Side-Chain Replacements in a Nanobody Directed at a Peroxiredoxin

The surface of a soluble protein poses an awkward chemical problem, because nonpolar groups lie among charged ones. A binder must cover the former without stripping the latter of water and leaving them unpaired. Here the target is a thioredoxin-dependent peroxiredoxin, an enzyme that reduces peroxides, and the binder is a nanobody of 118 residues. All structures and binding outcomes described here come from computer prediction, not from measurement.

Target sequence: MLNQPVPDFELPSTRNKTFRLSDTSGKNLVIYFYPKDDTPGCTTEGQDFRDAYKEFTQFDSEIVGISRDSVKSHEKFKMKMDFPFELLSDGDESICELFGVMKMKNMYGKQVRGIERSTFVVDSRGILRREWRGVKIPGHVQEVLEYVKTLPREKHGI

Starting nanobody: QVQLVEYGGGSVQAGGYLRLSCVASGSDFRFYIMGWYRQAPGKERELVASIYSKGGAKYADSVKGRFTISRDNAKNTVYLQMNSLKPEDTAVYYCAARSYVPSKPDYWGQGTQVTVSS

The two are predicted to dock like this:
Amino acid sequence: MLNQPVPDFELPSTRNKTFRLSDTSGKNLVIYFYPKDDTPGCTTEGQDFRDAYKEFTQFDSEIVGISRDSVKSHEKFKMKMDFPFELLSDGDESICELFGVMKMKNMYGKQVRGIERSTFVVDSRGILRREWRGVKIPGHVQEVLEYVKTLPREKHGI
Amino acid sequence: QVQLVEYGGGSVQAGGYLRLSCVASGSDFRFYIMGWYRQAPGKERELVASIYSKGGAKYADSVKGRFTISRDNAKNTVYLQMNSLKPEDTAVYYCAARSYVPSKPDYWGQGTQVTVSS
Repeated sequence: MLNQPVPDFELPSTRNKTFRLSDTSGKNLVIYFYPKDDTPGCTTEGQDFRDAYKEFTQFDSEIVGISRDSVKSHEKFKMKMDFPFELLSDGDESICELFGVMKMKNMYGKQVRGIERSTFVVDSRGILRREWRGVKIPGHVQEVLEYVKTLPREKHGI
Repeated sequence: QVQLVEYGGGSVQAGGYLRLSCVASGSDFRFYIMGWYRQAPGKERELVASIYSKGGAKYADSVKGRFTISRDNAKNTVYLQMNSLKPEDTAVYYCAARSYVPSKPDYWGQGTQVTVSS
């Protein structure tokens, strides 16, 4: 799917909304997949995106986070952490499968199916331009921001 | 518009096997989550198996370990291998396509009868 159009999709969103990919036309979209609300790694990653959010918006870029948690869980997590962006609920894993982020993990001697922490950048025309899989959190959000700064702007004459 | 045509239904004795296929035409097959549903007389249509464009599969508990869903995107075809068939598997089997936008199937096949005799 890299350098190809992403199929349009919708998911339930925080603020009691429905997110639809085609509604982000004209902006870049940063999509980050994370395993579970209100866990240390997912909290740190969300905080890093939150702290950089103003810079993302200055580069015509929106951010959404996706996990399999319910919208109700997402609302609590968003409020607790004061996230300025929306969280999307992929309870049936259809969007996780679209992006290929489901992996088998060994947890306490058991094989568990879960989200591999991943980040994707969809440009203003809906094309998948960059992906990071198996994300290590330190420095990651800054790397995404630096990549987004390289994308064409929605300004005339560039 | 997507058209779906099922093949491979029929009658078989308990413990036997059948392989269903569903050929899609009219749109890009990669756009869809493909599924097999079944409806026994007097019952609601139920999901049997589904498969995402990248090959992830899900199964109803009643068929896990016996049925296998697969897809060939180049041929616009989805398959259901049904092993160790039981009389309880008797139903009309429907192929279905669901886009990533709505939550229920957009398109249905006409159905194919599977009858498993004891």

Residues are numbered sequentially along each chain, not by an antibody convention, and CDR1, CDR2 and CDR3 are the nanobody's binding loops. Each round alters the best design so far and is compared with it. The starting nanobody has no reliably predicted position on the target.

Round 1. Val101Tyr, in CDR3, is predicted to bind more weakly than the starting design. A small branched side chain gives way to a large aromatic one, but neither version settles on the target, so no contact explains the decline. Val101 stays.

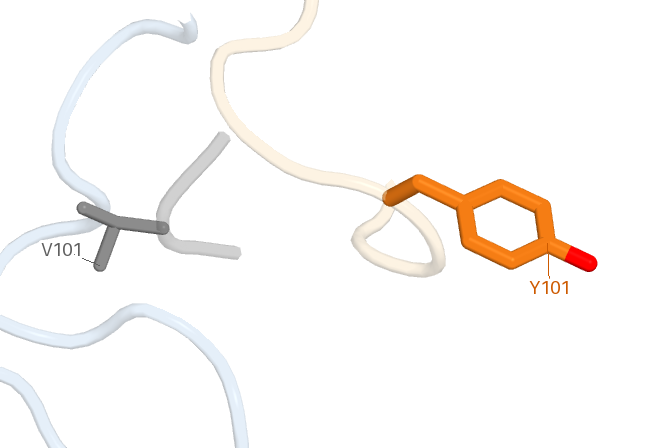
Val101Tyr, with the old binder laid onto the new pose and no target residue near enough to draw; close-ups show the old side chain in gray, the new in orange and target residues in blue. These views use one predicted model apiece and draw its polar contacts as dashes; a bond that most other predictions lack is treated as absent in the text.

Round 2. With Arg98Lys, also in CDR3, predicted affinity falls. Lysine keeps the positive charge while giving up arginine's flat, hydrogen-bonding guanidinium group. The placement remains uncertain, leaving the cause unknown, and the replacement is set aside.

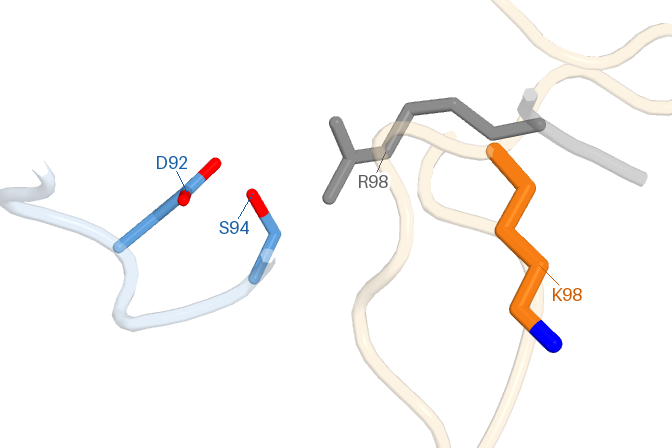
Arg98Lys, shown with target residues Asp92 and Ser94.

Round 3. Asp106Thr is inferior by the score. It removes a negative charge from the end of CDR3, but again there is no dependable interface to interpret. The starting design stands.

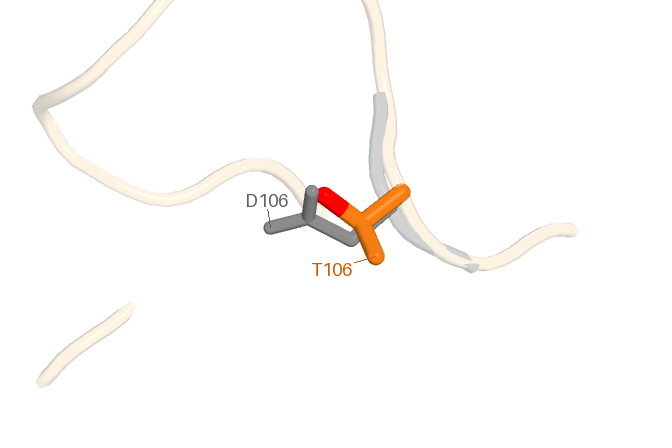
Asp106Thr, with the old binder laid onto the new pose and no target residue within drawing range.

Round 4. The CDR2 pair Ser53Ala/Ala57Thr lowers predicted affinity. One position loses a hydroxyl group and the other gains one. The complex is still ill defined, neither replacement can be blamed individually, and both are dropped.

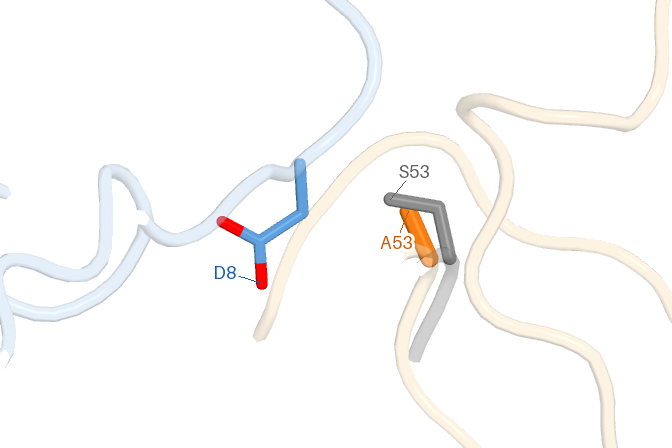
Ser53Ala, with the old binder laid onto the new pose and target Asp8 drawn.

Round 5. Lys54Leu/Arg98Lys is predicted to bind far more tightly, and becomes the best design so far. The nanobody now adopts a well-defined position, with Leu54 of CDR2 resting against Leu98 and Phe99 in a target helix. The binder's Lys98 makes no persistent contact. Since Arg98Lys alone was unfavorable in round 2, the difference points to position 54, where a long, charged lysine probably suits the nonpolar neighbors poorly. Both replacements are carried forward.

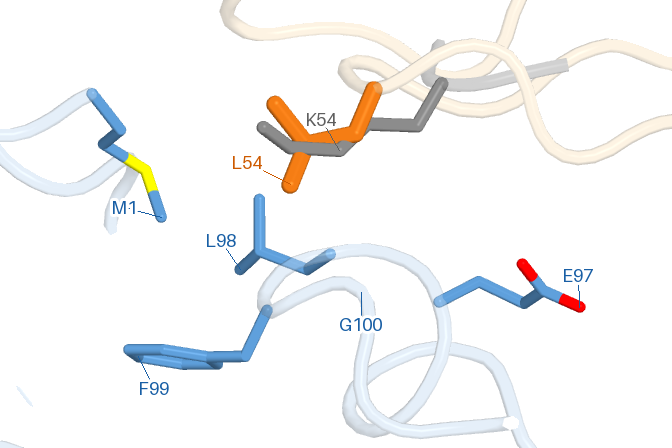
Lys54Leu, shown with target Met1, Glu97, Leu98, Phe99 and Gly100.

Round 6. Predicted affinity falls sharply with Tyr100Ile. In CDR3, Tyr100 lies against the target's Phe9, Ile95 and Leu98, and its backbone forms a hydrogen bond with that of target Glu10. With isoleucine, the whole placement becomes uncertain again. Nonpolar character is evidently not enough: the broad ring probably spans this patch and steadies the backbone pairing as a shorter, branched side chain cannot. Tyr100 is retained.

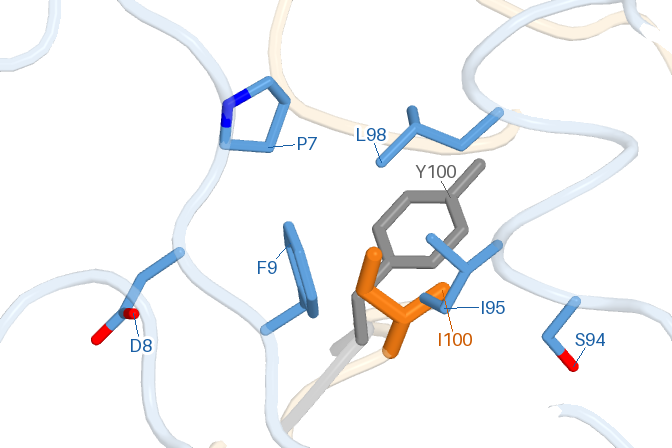
Tyr100Ile, shown with target Pro7, Asp8, Phe9, Ser94, Ile95 and Leu98.

Round 7. Lys104Ile, in CDR3, is predicted to bind more weakly. Lys104 sits close to the target's Arg20, so removing its charge ought to relieve repulsion. Isoleucine finds no lasting partner, although the binder's Tyr100 gains contact with target Ser94. These contacts do not account for the loss, and the lysine remains.

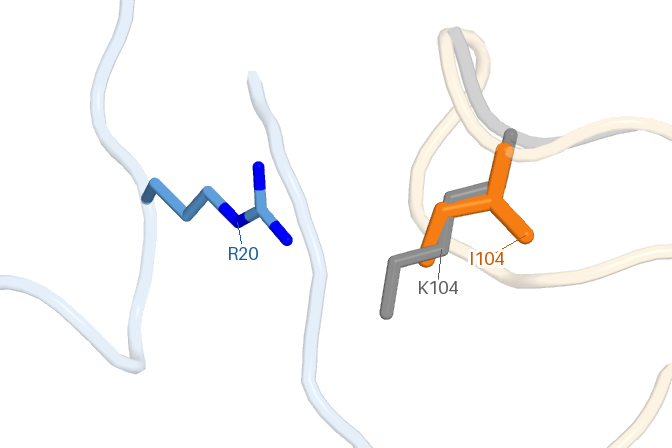
Lys104Ile, shown with target Arg20.

Round 8. Ser53Ala, now on its own, leaves predicted affinity essentially unchanged. Serine and alanine both merely graze target Leu98, which suggests that the hydroxyl contributes little in this design. The replacement is not adopted.

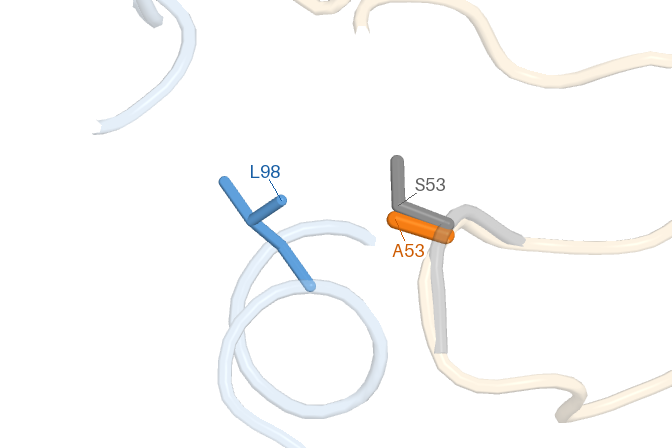
Ser53Ala, shown with target Leu98.

Round 9. Phe31Arg, in CDR1, is about equal by the score. Both side chains lie against Pro7 in a target loop, and the binder's Tyr100 again picks up target Ser94. Arginine's hydrocarbon stem can plausibly stand in for the ring while its charge stays in water. With no clear advantage to the change, Phe31 is kept.

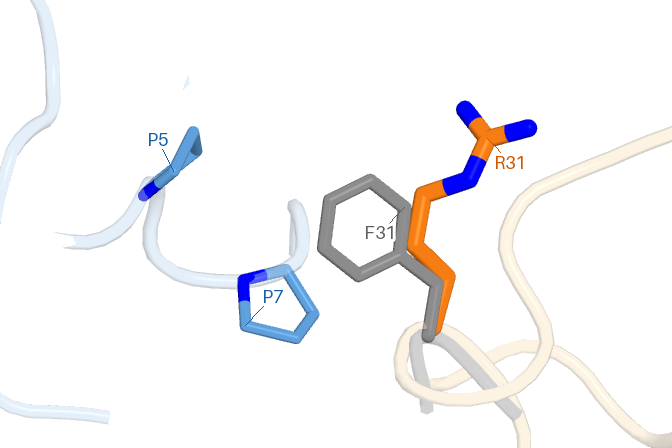
Phe31Arg, shown with target Pro5 and Pro7.

Round 10. Gly56Tyr, in CDR2, reduces predicted affinity. Glycine only brushes target Glu97, whereas tyrosine presses against Glu97 and Arg113 and hydrogen-bonds to the latter. Nearby, however, the binder's Lys58 loses both its salt bridge to target Glu93 and its hydrogen bond to the backbone of target Asp92. The new contacts appear to cost more than they return, and Gly56 stays.

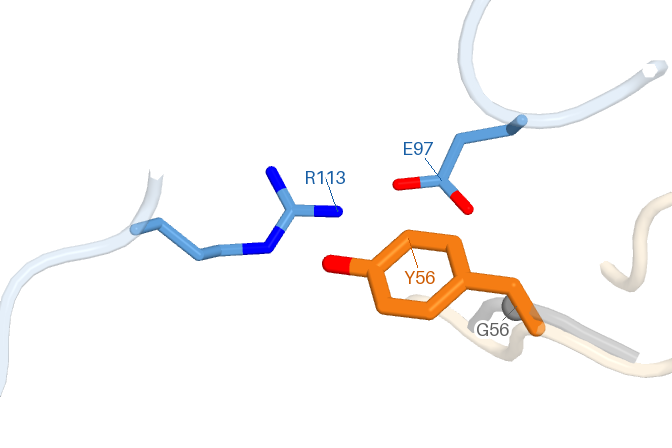
Gly56Tyr, shown with target Glu97 and Arg113.

Round 11. Tyr52Thr is predicted to bind much more weakly. Tyr52, in CDR2, covers Ser94 and Glu97 on the target helix. Threonine reaches only Glu97, and the salt bridge from the binder's Lys58 to target Glu93 disappears. The ring may both cover the helix and hold the loop where that charge pair can form. The replacement is discarded.

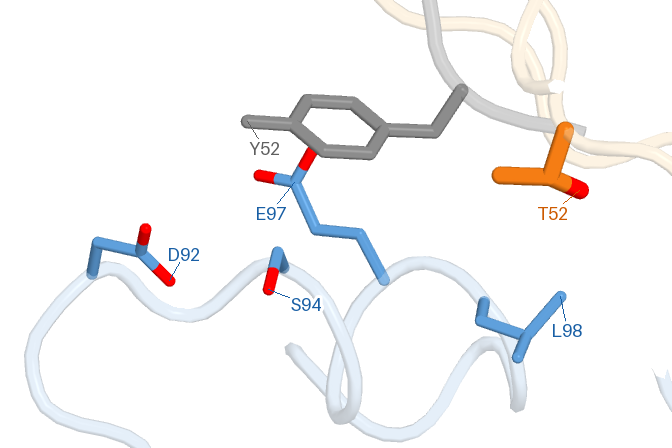
Tyr52Thr, shown with target Asp92, Ser94, Glu97 and Leu98.

Round 12. Leu54Val/Gly56Lys is far inferior by the score. Valine gives up leucine's packing against target Leu98 and Phe99 and just skims Glu97 and Leu98. Lys56 lies against target Glu97 without forming a salt bridge. The binder also loses the link from Lys58 to target Glu93 and, over in CDR3, the contact of Val101 with target Arg20. Crowding at position 56 would be consistent with round 10, but the two replacements cannot be separated. Neither is kept.

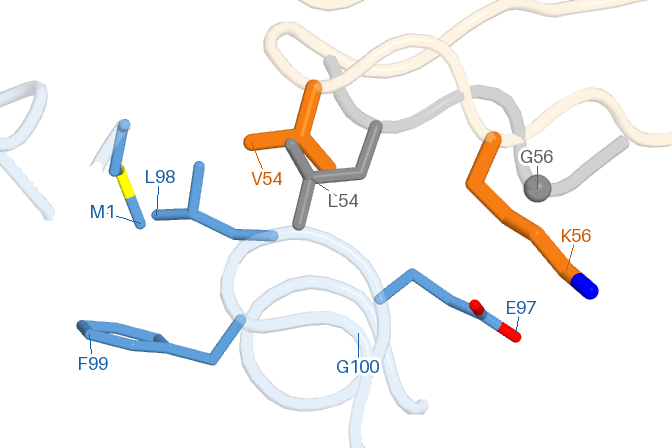
Leu54Val/Gly56Lys, shown with target Met1, Glu97, Leu98, Phe99 and Gly100.

Round 13. With Leu54Ala, predicted affinity rises, and this becomes the best design so far. Alanine makes only glancing contact with target residues Glu97 through Gly100, in place of leucine's firmer packing. Yet other binder residues gain: Ser53 settles against target Leu98, Lys58 against Glu97, and Tyr100 against Ser94. A smaller side chain seems to let the loops sit closer to the helix. In hindsight, the benefit in round 5 may have come more from removing lysine than from adding leucine.

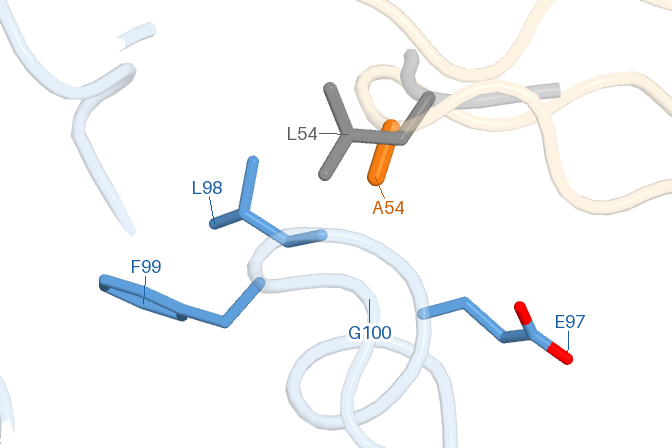
Leu54Ala, shown with target Glu97, Leu98, Phe99 and Gly100.

Round 14. Tyr52Ala brings a large fall in predicted affinity. Like threonine, alanine keeps contact with target Glu97 but loses Ser94. The binder's Ser53 no longer rests on target Leu98, and Lys58 parts from both its partner Glu93 and the like-charged Arg113. Two small residues now give the same pattern, strengthening the inference that the ring supports its neighbors in CDR2. Tyr52 stays.

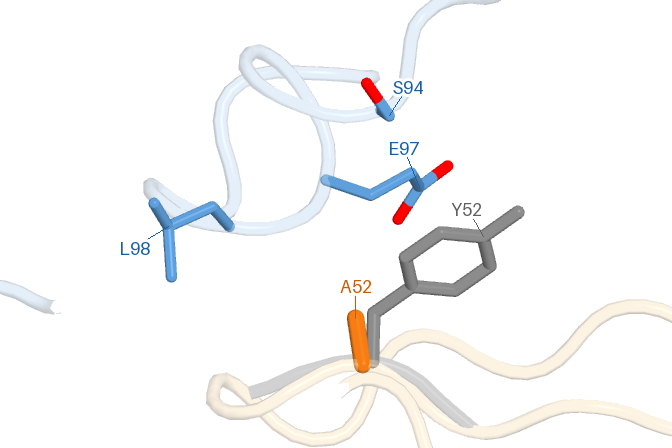
Tyr52Ala, shown with target Ser94, Glu97 and Leu98.

Round 15. Tyr52Lys/Lys58Leu is predicted to bind far more weakly. Lys52 hydrogen-bonds to target Ser94 but does not reproduce tyrosine's packing on Ser94 and Glu97. Leu58 has no stable contact, so the salt bridge to target Glu93 and the packing on Glu97 vanish, along with the potentially repulsive approach to Arg113. The binder's Phe31 also leaves target Pro5, and Ser53 leaves target Leu98. One hydrogen bond apparently cannot repay these losses, though each replacement's share is unknown. The pair is rejected.

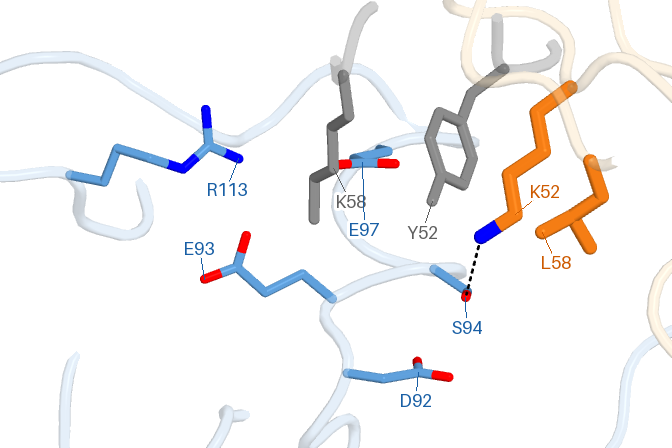
Tyr52Lys/Lys58Leu, shown with target Asp92, Glu93, Ser94, Glu97 and Arg113.

Round 16. Val101Ile makes no appreciable difference to predicted affinity. Both branched side chains lie against the target's Asp8, Phe9, Glu10 and Arg20. The binder's Tyr100 gains contact with target Pro7 while Pro102 loses contact with target Glu10, changes that may roughly cancel. Valine is retained.

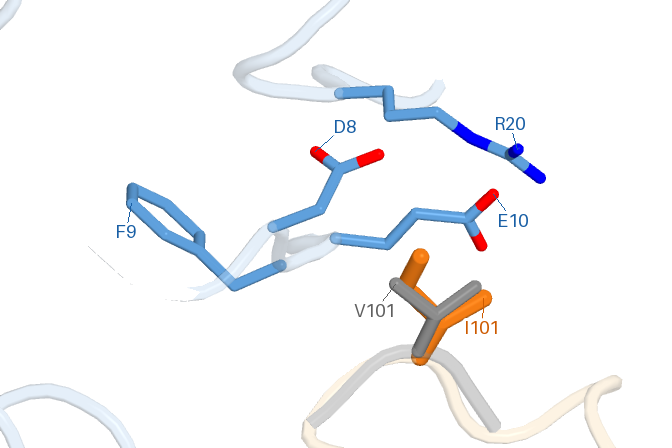
Val101Ile, shown with target Asp8, Phe9, Glu10 and Arg20.

The best design overall is that of round 13, which differs from the start by Lys54Ala/Arg98Lys. It has a confidently modelled interface and is predicted to bind far more tightly than the starting nanobody.

Final nanobody: QVQLVEYGGGSVQAGGYLRLSCVASGSDFRFYIMGWYRQAPGKERELVASIYSAGGAKYADSVKGRFTISRDNAKNTVYLQMNSLKPEDTAVYYCAAKSYVPSKPDYWGQGTQVTVSS

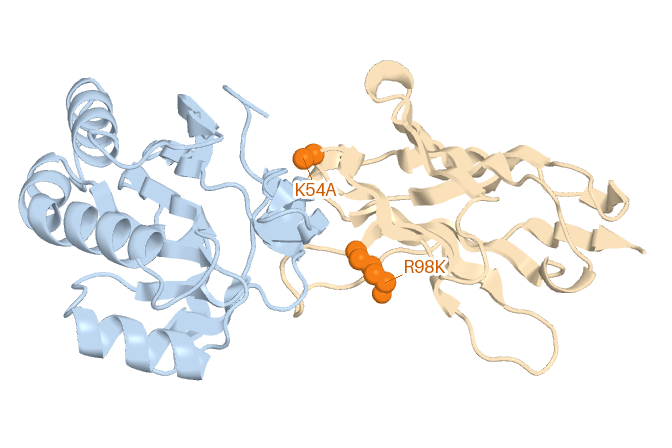
The whole final complex, with the target in pale blue, the binder in pale orange and the side chains that differ from the start as orange spheres.

Against this target, the predictions favor an interface carried by two tyrosines. The binder's Tyr100 covers the nonpolar patch of target Phe9, Ile95 and Leu98 and pairs its backbone with Glu10, while Tyr52 covers target Ser94 and Glu97. A positive side chain at binder position 58 also appears valuable, since every variant that loses the salt bridge to target Glu93 has lower predicted affinity, although none tests that bridge alone.

Around these residues, the predictions favor a small, uncharged side chain at binder position 54 and glycine at 56. Position 101 accepts valine or isoleucine, 31 accepts phenylalanine or arginine, and 53 tolerated alanine before position 54 was trimmed. They disfavor giving up either tyrosine ring, placing lysine at 54, adding bulk at 56, and exchanging Lys104 for isoleucine merely to remove a like charge. On this surface, a replacement is best judged by what it does to its neighbors' contacts as well as by those it makes itself.